Researcher: The target is Essential protein Yae1, N terminal, from Candidatus Kentron sp. MB: MGPVQQAREKGIQQGFQQGIEQGVQQGIQLGIQQGVQQGIQQGVQQGIQLGVEIKFGSKGLTLMPDIRRIQDIKVLNTIHNGLKFVNSPEELRGIYREYLNKSDEEN

The starting nanobody, numbered sequentially along its chain, is: QVQLVETGGGLVQPGGSLRLSCTASGFTYRPLIMTWYRQAPGKQRELVAVIYSSGSSANYTDSVRGRFTISRDNTKNMVYLQMNSLKPEDTAVYYCNVDGEGSWGQGTQVTVSS

Structure prediction before any mutation:
């Protein structure tokens, strides 16, 4: 239970960050040509899914049905960037739950 | 390019109050979501509060709920954090963020003396 386990835990956090960055980069590049908004949305959602699984395990994955309903990129980016700074699935839900509770159809 | 400027920090005694302000500029659109984060020395940055453009939707991390109030002025693209009943544990640099932008301001230091 020593340096190897600590290195593995650091590797998991680094993999989480790298996975999110790669998913966003691919979504942006592909989306520019073929459906920019859809590609970016999918890339950010894939990064969020990976991140909640790494950080919170199966409990984090229970958030994904609601997160997949979010199409607003500003909300998705806020979830994505906030994910590394929350300490529980409930804190992450606090970023987006009010958006889902109140449909904003004016914009 | 988005620019974020945090102000209003300072030194305060336990039980005291401060009001932080964040000015966000460089947007070509109205911001939807404004957030406050904080980072204590030697610790990871953490979420504090979230507010949506409607102004009625706010959420808080458990450690500040009931003591801090986030608000915004959509006409000026300003976000505020009213901090009451401050504790030494609230000592940190406070940062605002808008719409999940990847860049950060310099933050504003809040120090609660023990």
């Amino acid at each position: 239970m020593g340096p190897v386990q600590q290195a593995r835990e650091k590797g998991i956090q680094q993999g989480f960050q790298q996975g999110i960055e790669q998913g966003v980069q691919q979504g942006i590049q592909l989306g520019i040509q073929q459906g920019v908004q859809q590609g970016i949305q999918q890339g950010v959602q894939q990064g969020i899914q990976l991140g909640v699984e790494i950080k919170f395990g199966s409990k984090g994955l229970t958030l994904m049905p609601d997160i997949r309903r979010i199409q607003d990129i500003k909300v998705l980016n806020t979830i994505h960037n906030g994910l590394k700074f929350v300490n529980s699935p409930e804190e992450l839900r606090g970023i987006y739950r009010e958006y889902l509770n109140k449909s904003d159809e004016e914009n | 390019q988005v620019q974020l400027v945090e102000t209003g920090g300072g030194l305060v005694q336990p039980g005291g109050s401060l009001r932080l302000s964040c000015t966000a500029s460089g947007f070509t659109y109205r911001p939807l979501i404004m957030t406050w984060y904080r980072q204590a020395p030697g610790k990871q940055r953490e979420l504090v509060a979230v507010i949506y453009s409607s102004g009625s939707s706010a959420n808080y991390t458990d450690s500040v709920r009931g003591r801090f109030t986030i608000s915004r002025d959509n006409t000026k693209n300003m976000v505020y954090l009213q901090m009451n009943s401050l504790k030494p544990e609230d000592t940190a640099v406070y940062y605002c963020n808008v719409d999940g932008e990847g860049s950060w301001g310099q933050g504003t230091q809040v120090t609660v003396s023990s």

Modeller: All structures and outcomes here are computed predictions, with no experimental measurement behind them.

Researcher: What does the first trial, Y52R, do to the binder's predicted affinity?

Modeller: It lowers it sharply. Tyr52, in CDR2, hydrogen-bonds to the backbone of the target's Ile95 and rests against its Tyr99. With arginine, no reliable complex emerges. A flexible, charged chain is probably a poor substitute for the ring. The starting design remains the template for further substitutions.

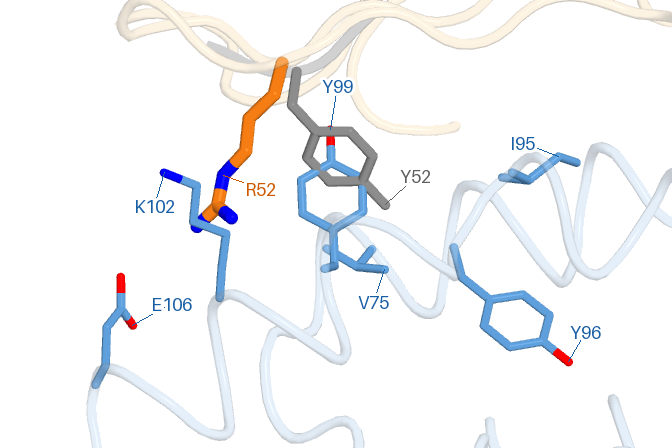
Y52R, with the old side chain gray, the new one orange and target residues, including Ile95 and Tyr99, blue. Here and below, any dashes link polar atoms that lie close in one sampled model; a bond that most other predictions lack is treated as absent in the text.

Researcher: Does the Y29E variant hold the target more tightly in the model?

Modeller: Seemingly yes. Tyr29, in CDR1, lies against the target's Lys74, whereas glutamate forms a salt bridge with it. Pairing opposite charges plausibly explains the gain, and this variant becomes the template.

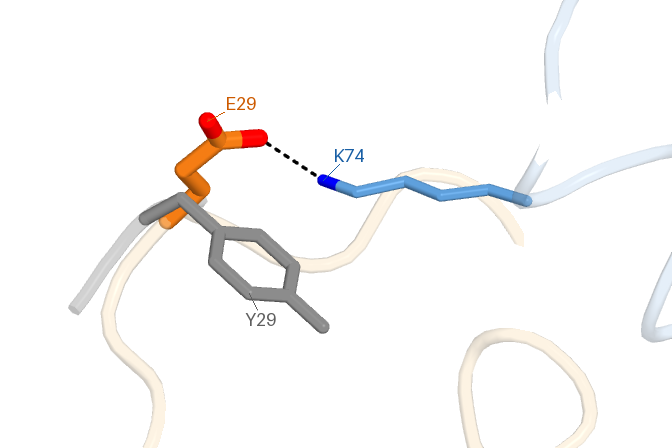
Y29E beside the target's Lys74.

Researcher: Would G100V be a predicted step backward?

Modeller: Yes, modelled binding worsens greatly. The backbone of Gly100, in CDR3, hydrogen-bonds to the target's Thr78 and Asn81. Valine leaves the binder's placement uncertain, perhaps because its branched side chain obstructs that close approach.

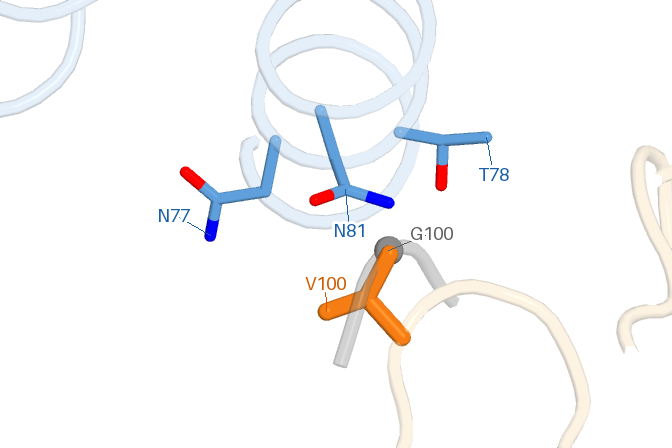
G100V with the target's Asn77, Thr78 and Asn81.

Researcher: Predict the consequence of S57G for target engagement.

Modeller: Probably much weaker engagement. Ser57, in CDR2, hydrogen-bonds to the target's Glu98. Glycine makes no lasting contact, and the binder's Val50 also loses its packing against the target's Ile95. Removing the hydroxyl and adding flexibility may unsettle the whole loop.

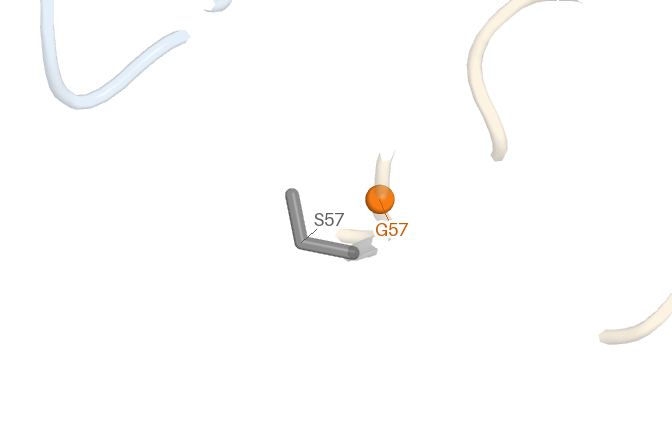
S57G, with the old binder laid onto the new pose and no target residue near enough to draw.

Researcher: Explain what Y52N does to modelled binding.

Modeller: It is predicted to impair binding severely. In the template, Tyr52 touches the target's Glu98 and Tyr99 while bonding to the Ile95 backbone. Asparagine yields no dependable pose. It can form hydrogen bonds, but probably lacks the reach and broad surface needed here.

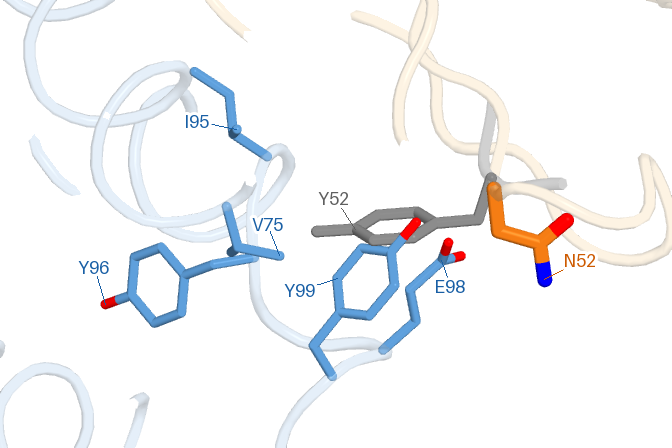
Y52N with target residues including Ile95, Glu98 and Tyr99.

Researcher: After E29R, is the binder expected to attach better than before?

Modeller: No, it is expected to attach far less well. The salt bridge from Glu29 to the target's Lys74 is removed, and the model cannot place the variant confidently. Repulsion between arginine and lysine would fit the order here: negative is best, neutral intermediate and positive worst.

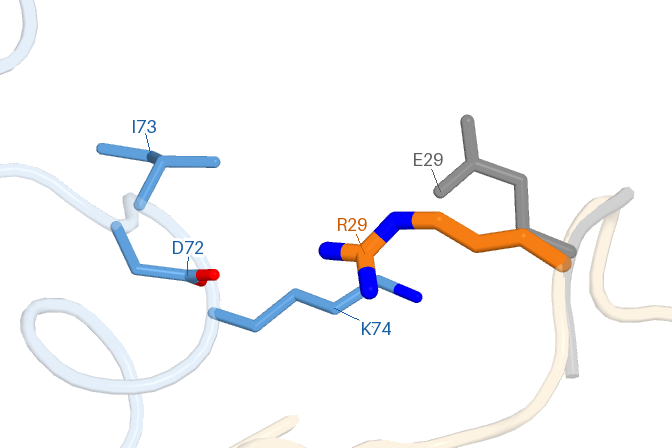
E29R, laid onto the earlier design's pose, near the target's Asp72, Ile73 and Lys74.

Researcher: What does D99S do to predicted affinity?

Modeller: It lowers it steeply. The template's Asp99, in CDR3, lies against the target's Lys74 and makes a second salt bridge to it. With serine, the complex is poorly defined, which suggests that a neutral hydroxyl cannot replace the carboxylate.

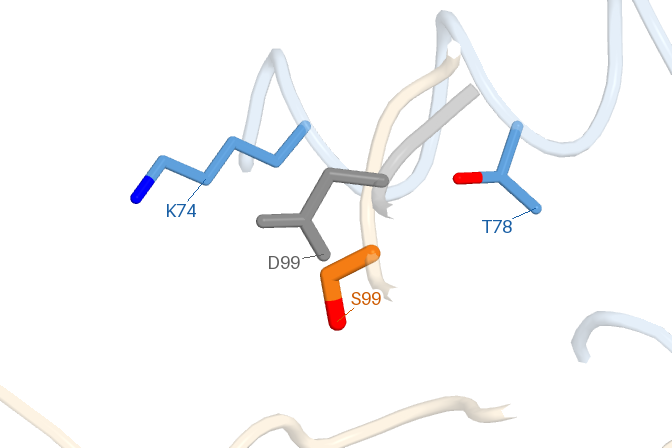
D99S with the target's Lys74 and Thr78.

Researcher: Does the S56F variant grip more tightly in the model?

Modeller: Seemingly not; its predicted grip loosens drastically. Ser56, in CDR2, hydrogen-bonds to the target's Glu98, and with phenylalanine no convincing arrangement appears. The ring cannot make that bond and probably places unwelcome hydrophobic bulk beside a charge.

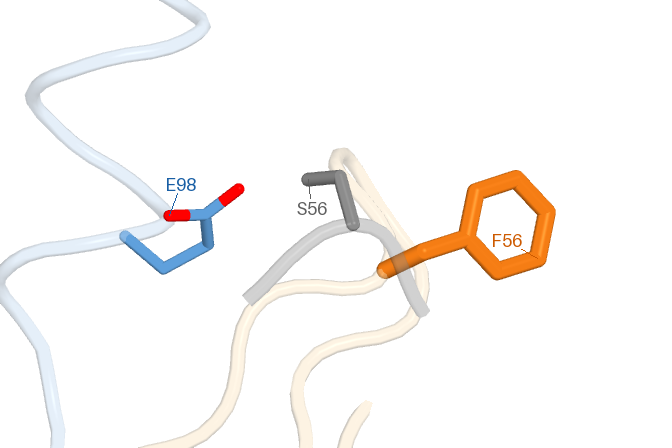
S56F, laid onto the earlier design's pose, beside the target's Glu98.

Researcher: Would G100F set the binder back in the predictions?

Modeller: Yes, computed binding is much worse. Where Gly100 brings its backbone up to the target's Thr78 and Asn81, phenylalanine gives no trustworthy pose. There is probably no room for a ring against this helix.

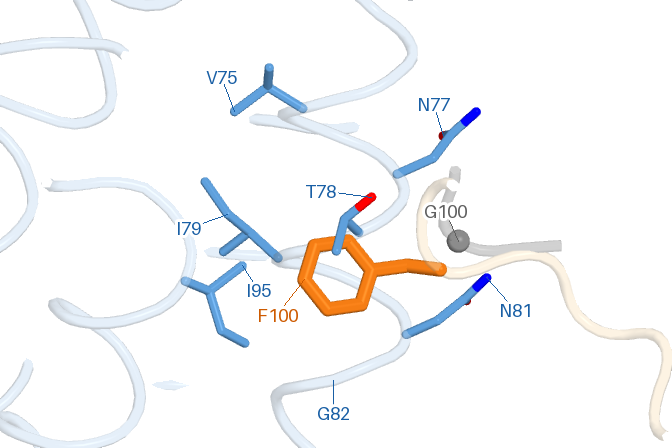
G100F, laid onto the earlier design's pose, among target residues including Thr78, Asn81 and Gly82.

Researcher: Predict how Y52I affects target engagement.

Modeller: Probably far weaker engagement. Isoleucine is hydrophobic, but lacks both the flat ring that meets the target's Tyr99 and the hydroxyl available to the Ile95 backbone. The pose becomes unreliable, as with arginine and asparagine, so the site may need tyrosine's combination of shape and polarity.

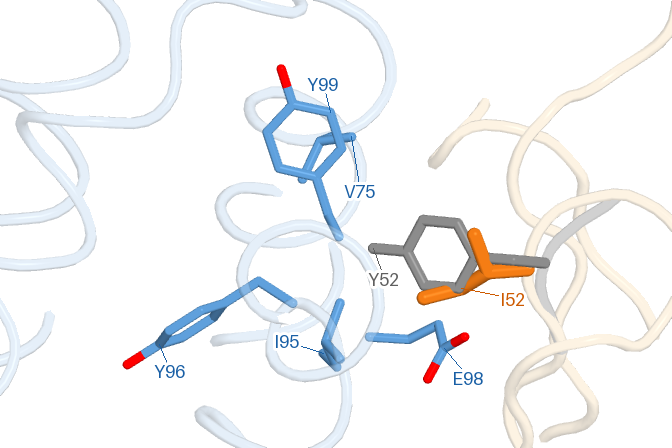
Y52I, laid onto the earlier design's pose, with target residues including Ile95, Glu98 and Tyr99.

Researcher: Explain the modelled effect of D99H on binding.

Modeller: It is predicted to impair binding heavily. Histidine removes the negative charge that Asp99 offers the target's Lys74, and the binder has no well-defined placement. Since small serine fares badly too, lost charge is a likelier explanation than added size.

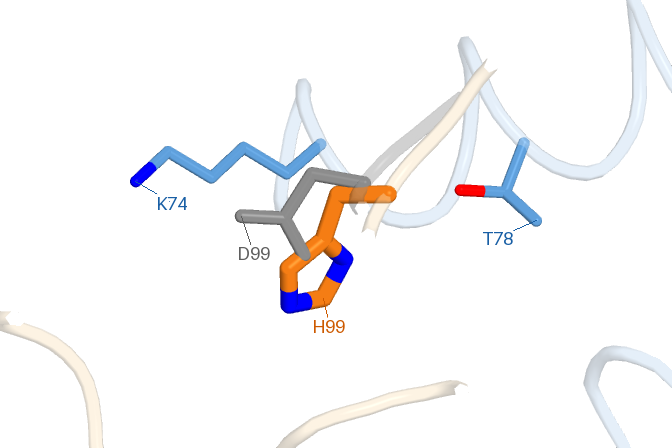
D99H with the target's Lys74 and Thr78.

Researcher: After G100P, should the binder attach better, according to the model?

Modeller: No, it is predicted to attach much less well. Proline has no backbone NH and restricts the loop's shape, either of which could disrupt Gly100's bonds to the target's Thr78 and Asn81. No credible complex results.

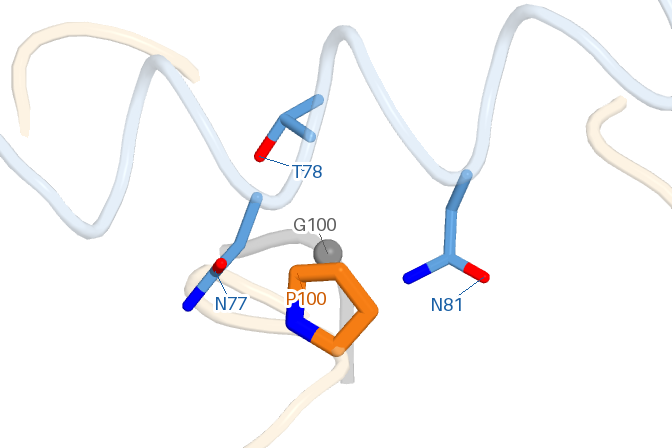
G100P with the target's Asn77, Thr78 and Asn81.

Researcher: What does G100A do to computed affinity?

Modeller: It lowers it greatly. Even one methyl group turns a pose with backbone bonds to the target's Thr78 and Asn81 into an uncertain one. Together with valine, phenylalanine and proline, this suggests that the position has no space for a side chain, or needs a backbone shape that favors glycine.

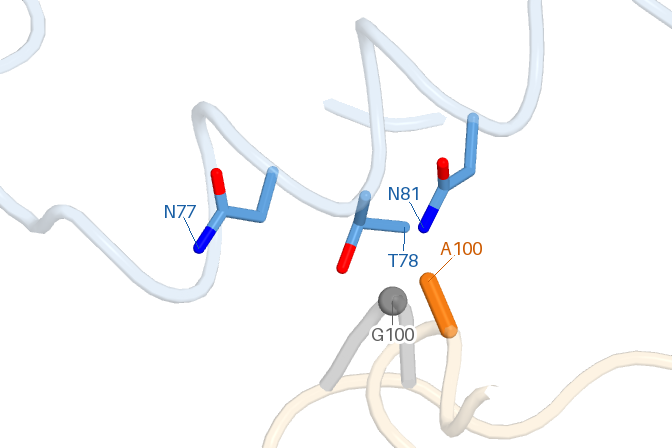
G100A with the target's Asn77, Thr78 and Asn81.

Researcher: Does the T35Q variant hold on more tightly in the prediction?

Modeller: Seemingly not; its modelled grip loosens. Thr35, in CDR1, only grazes the target's Thr78, and glutamine does the same. The binder's Glu46 even gains a hydrogen bond to the target's Asn87, so the contacts do not explain the decline. The template still carries only Y29E.

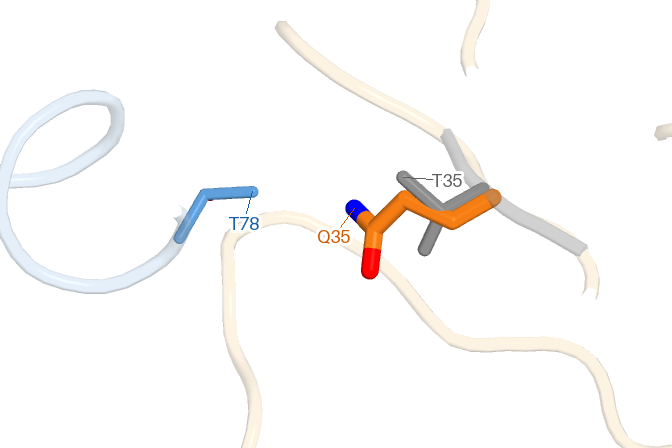
T35Q beside the target's Thr78.

Researcher: Would I33L be a predicted step backward?

Modeller: Yes, modelled binding worsens considerably. Ile33, in CDR1, sits against the target's Val75 and Thr78, while leucine leaves the pose unresolved. The two are equal in size, but leucine branches farther from the backbone, so shape is the likely problem.

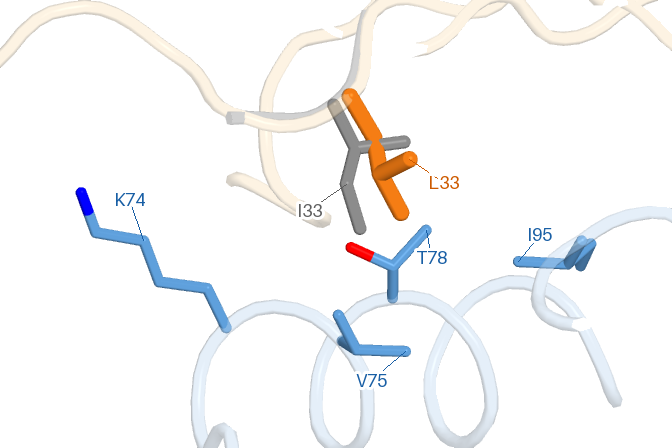
I33L with the target's Lys74, Val75, Thr78 and Ile95.

Researcher: Predict the consequence of I33V for target engagement.

Modeller: Probably stronger engagement, and this becomes the template. Valine keeps isoleucine's packing against the target's Thr78 but gives up Val75. The binder's Tyr52 also loses touch with the target's Glu98, and its Asn59 loses a hydrogen bond to the target's Gly94 backbone. These losses do not explain the gain. Valine does share isoleucine's branching next to the backbone, and may simply fit more easily.

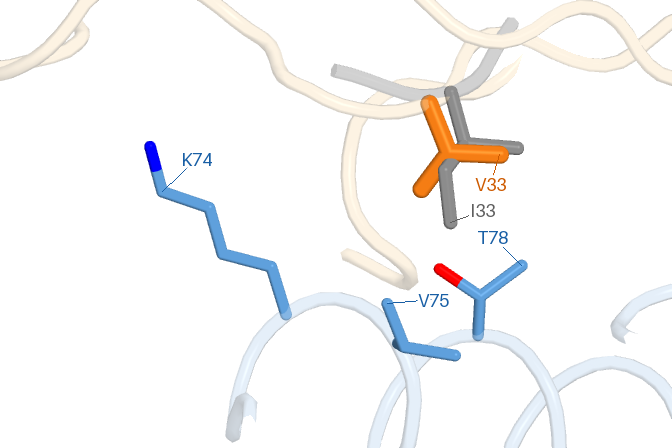
I33V with the target's Lys74, Val75 and Thr78.

Researcher: Which design is best overall?

Modeller: The Y29E/I33V variant is predicted to bind far better than the starting nanobody, though confidence in its interface is moderate. Its sequence is: QVQLVETGGGLVQPGGSLRLSCTASGFTERPLVMTWYRQAPGKQRELVAVIYSSGSSANYTDSVRGRFTISRDNTKNMVYLQMNSLKPEDTAVYYCNVDGEGSWGQGTQVTVSS

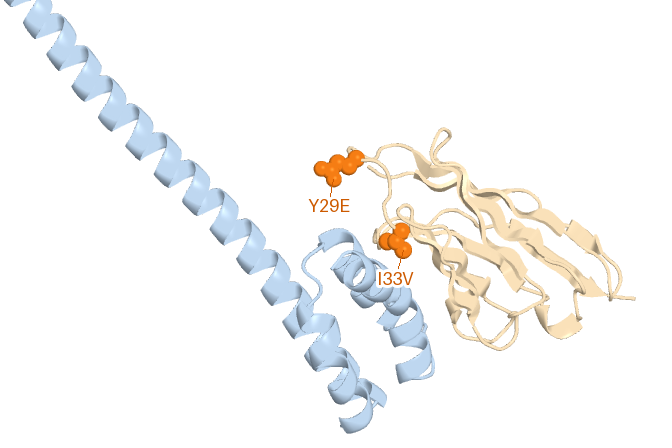
The whole final complex, with the target pale blue, the binder pale orange and the side chains changed by Y29E/I33V as orange spheres.

Researcher: What does this target want from a binder?

Modeller: The predictions favor acidic side chains at binder positions 29 and 99, both pairing with the target's Lys74. Against the target's Thr78, they favor a compact, beta-branched residue at 33, preferably valine, and glycine at 100. In CDR2, they favor tyrosine at 52 for the target's Ile95 and Tyr99, and small polar serines at 56 and 57 near its Glu98.

The framework contributes too, although no trial probes it. The binder's Tyr37, Arg45, Leu47 and Trp104 gather around the target's Phe85, and its Thr61 hydrogen-bonds to the target's Glu91.

The predictions argue against positive charge at 29, losing the acid at 99, adding a side chain at 100, and replacing Tyr52 or either serine. Leucine at 33 and glutamine at 35 are also disfavored.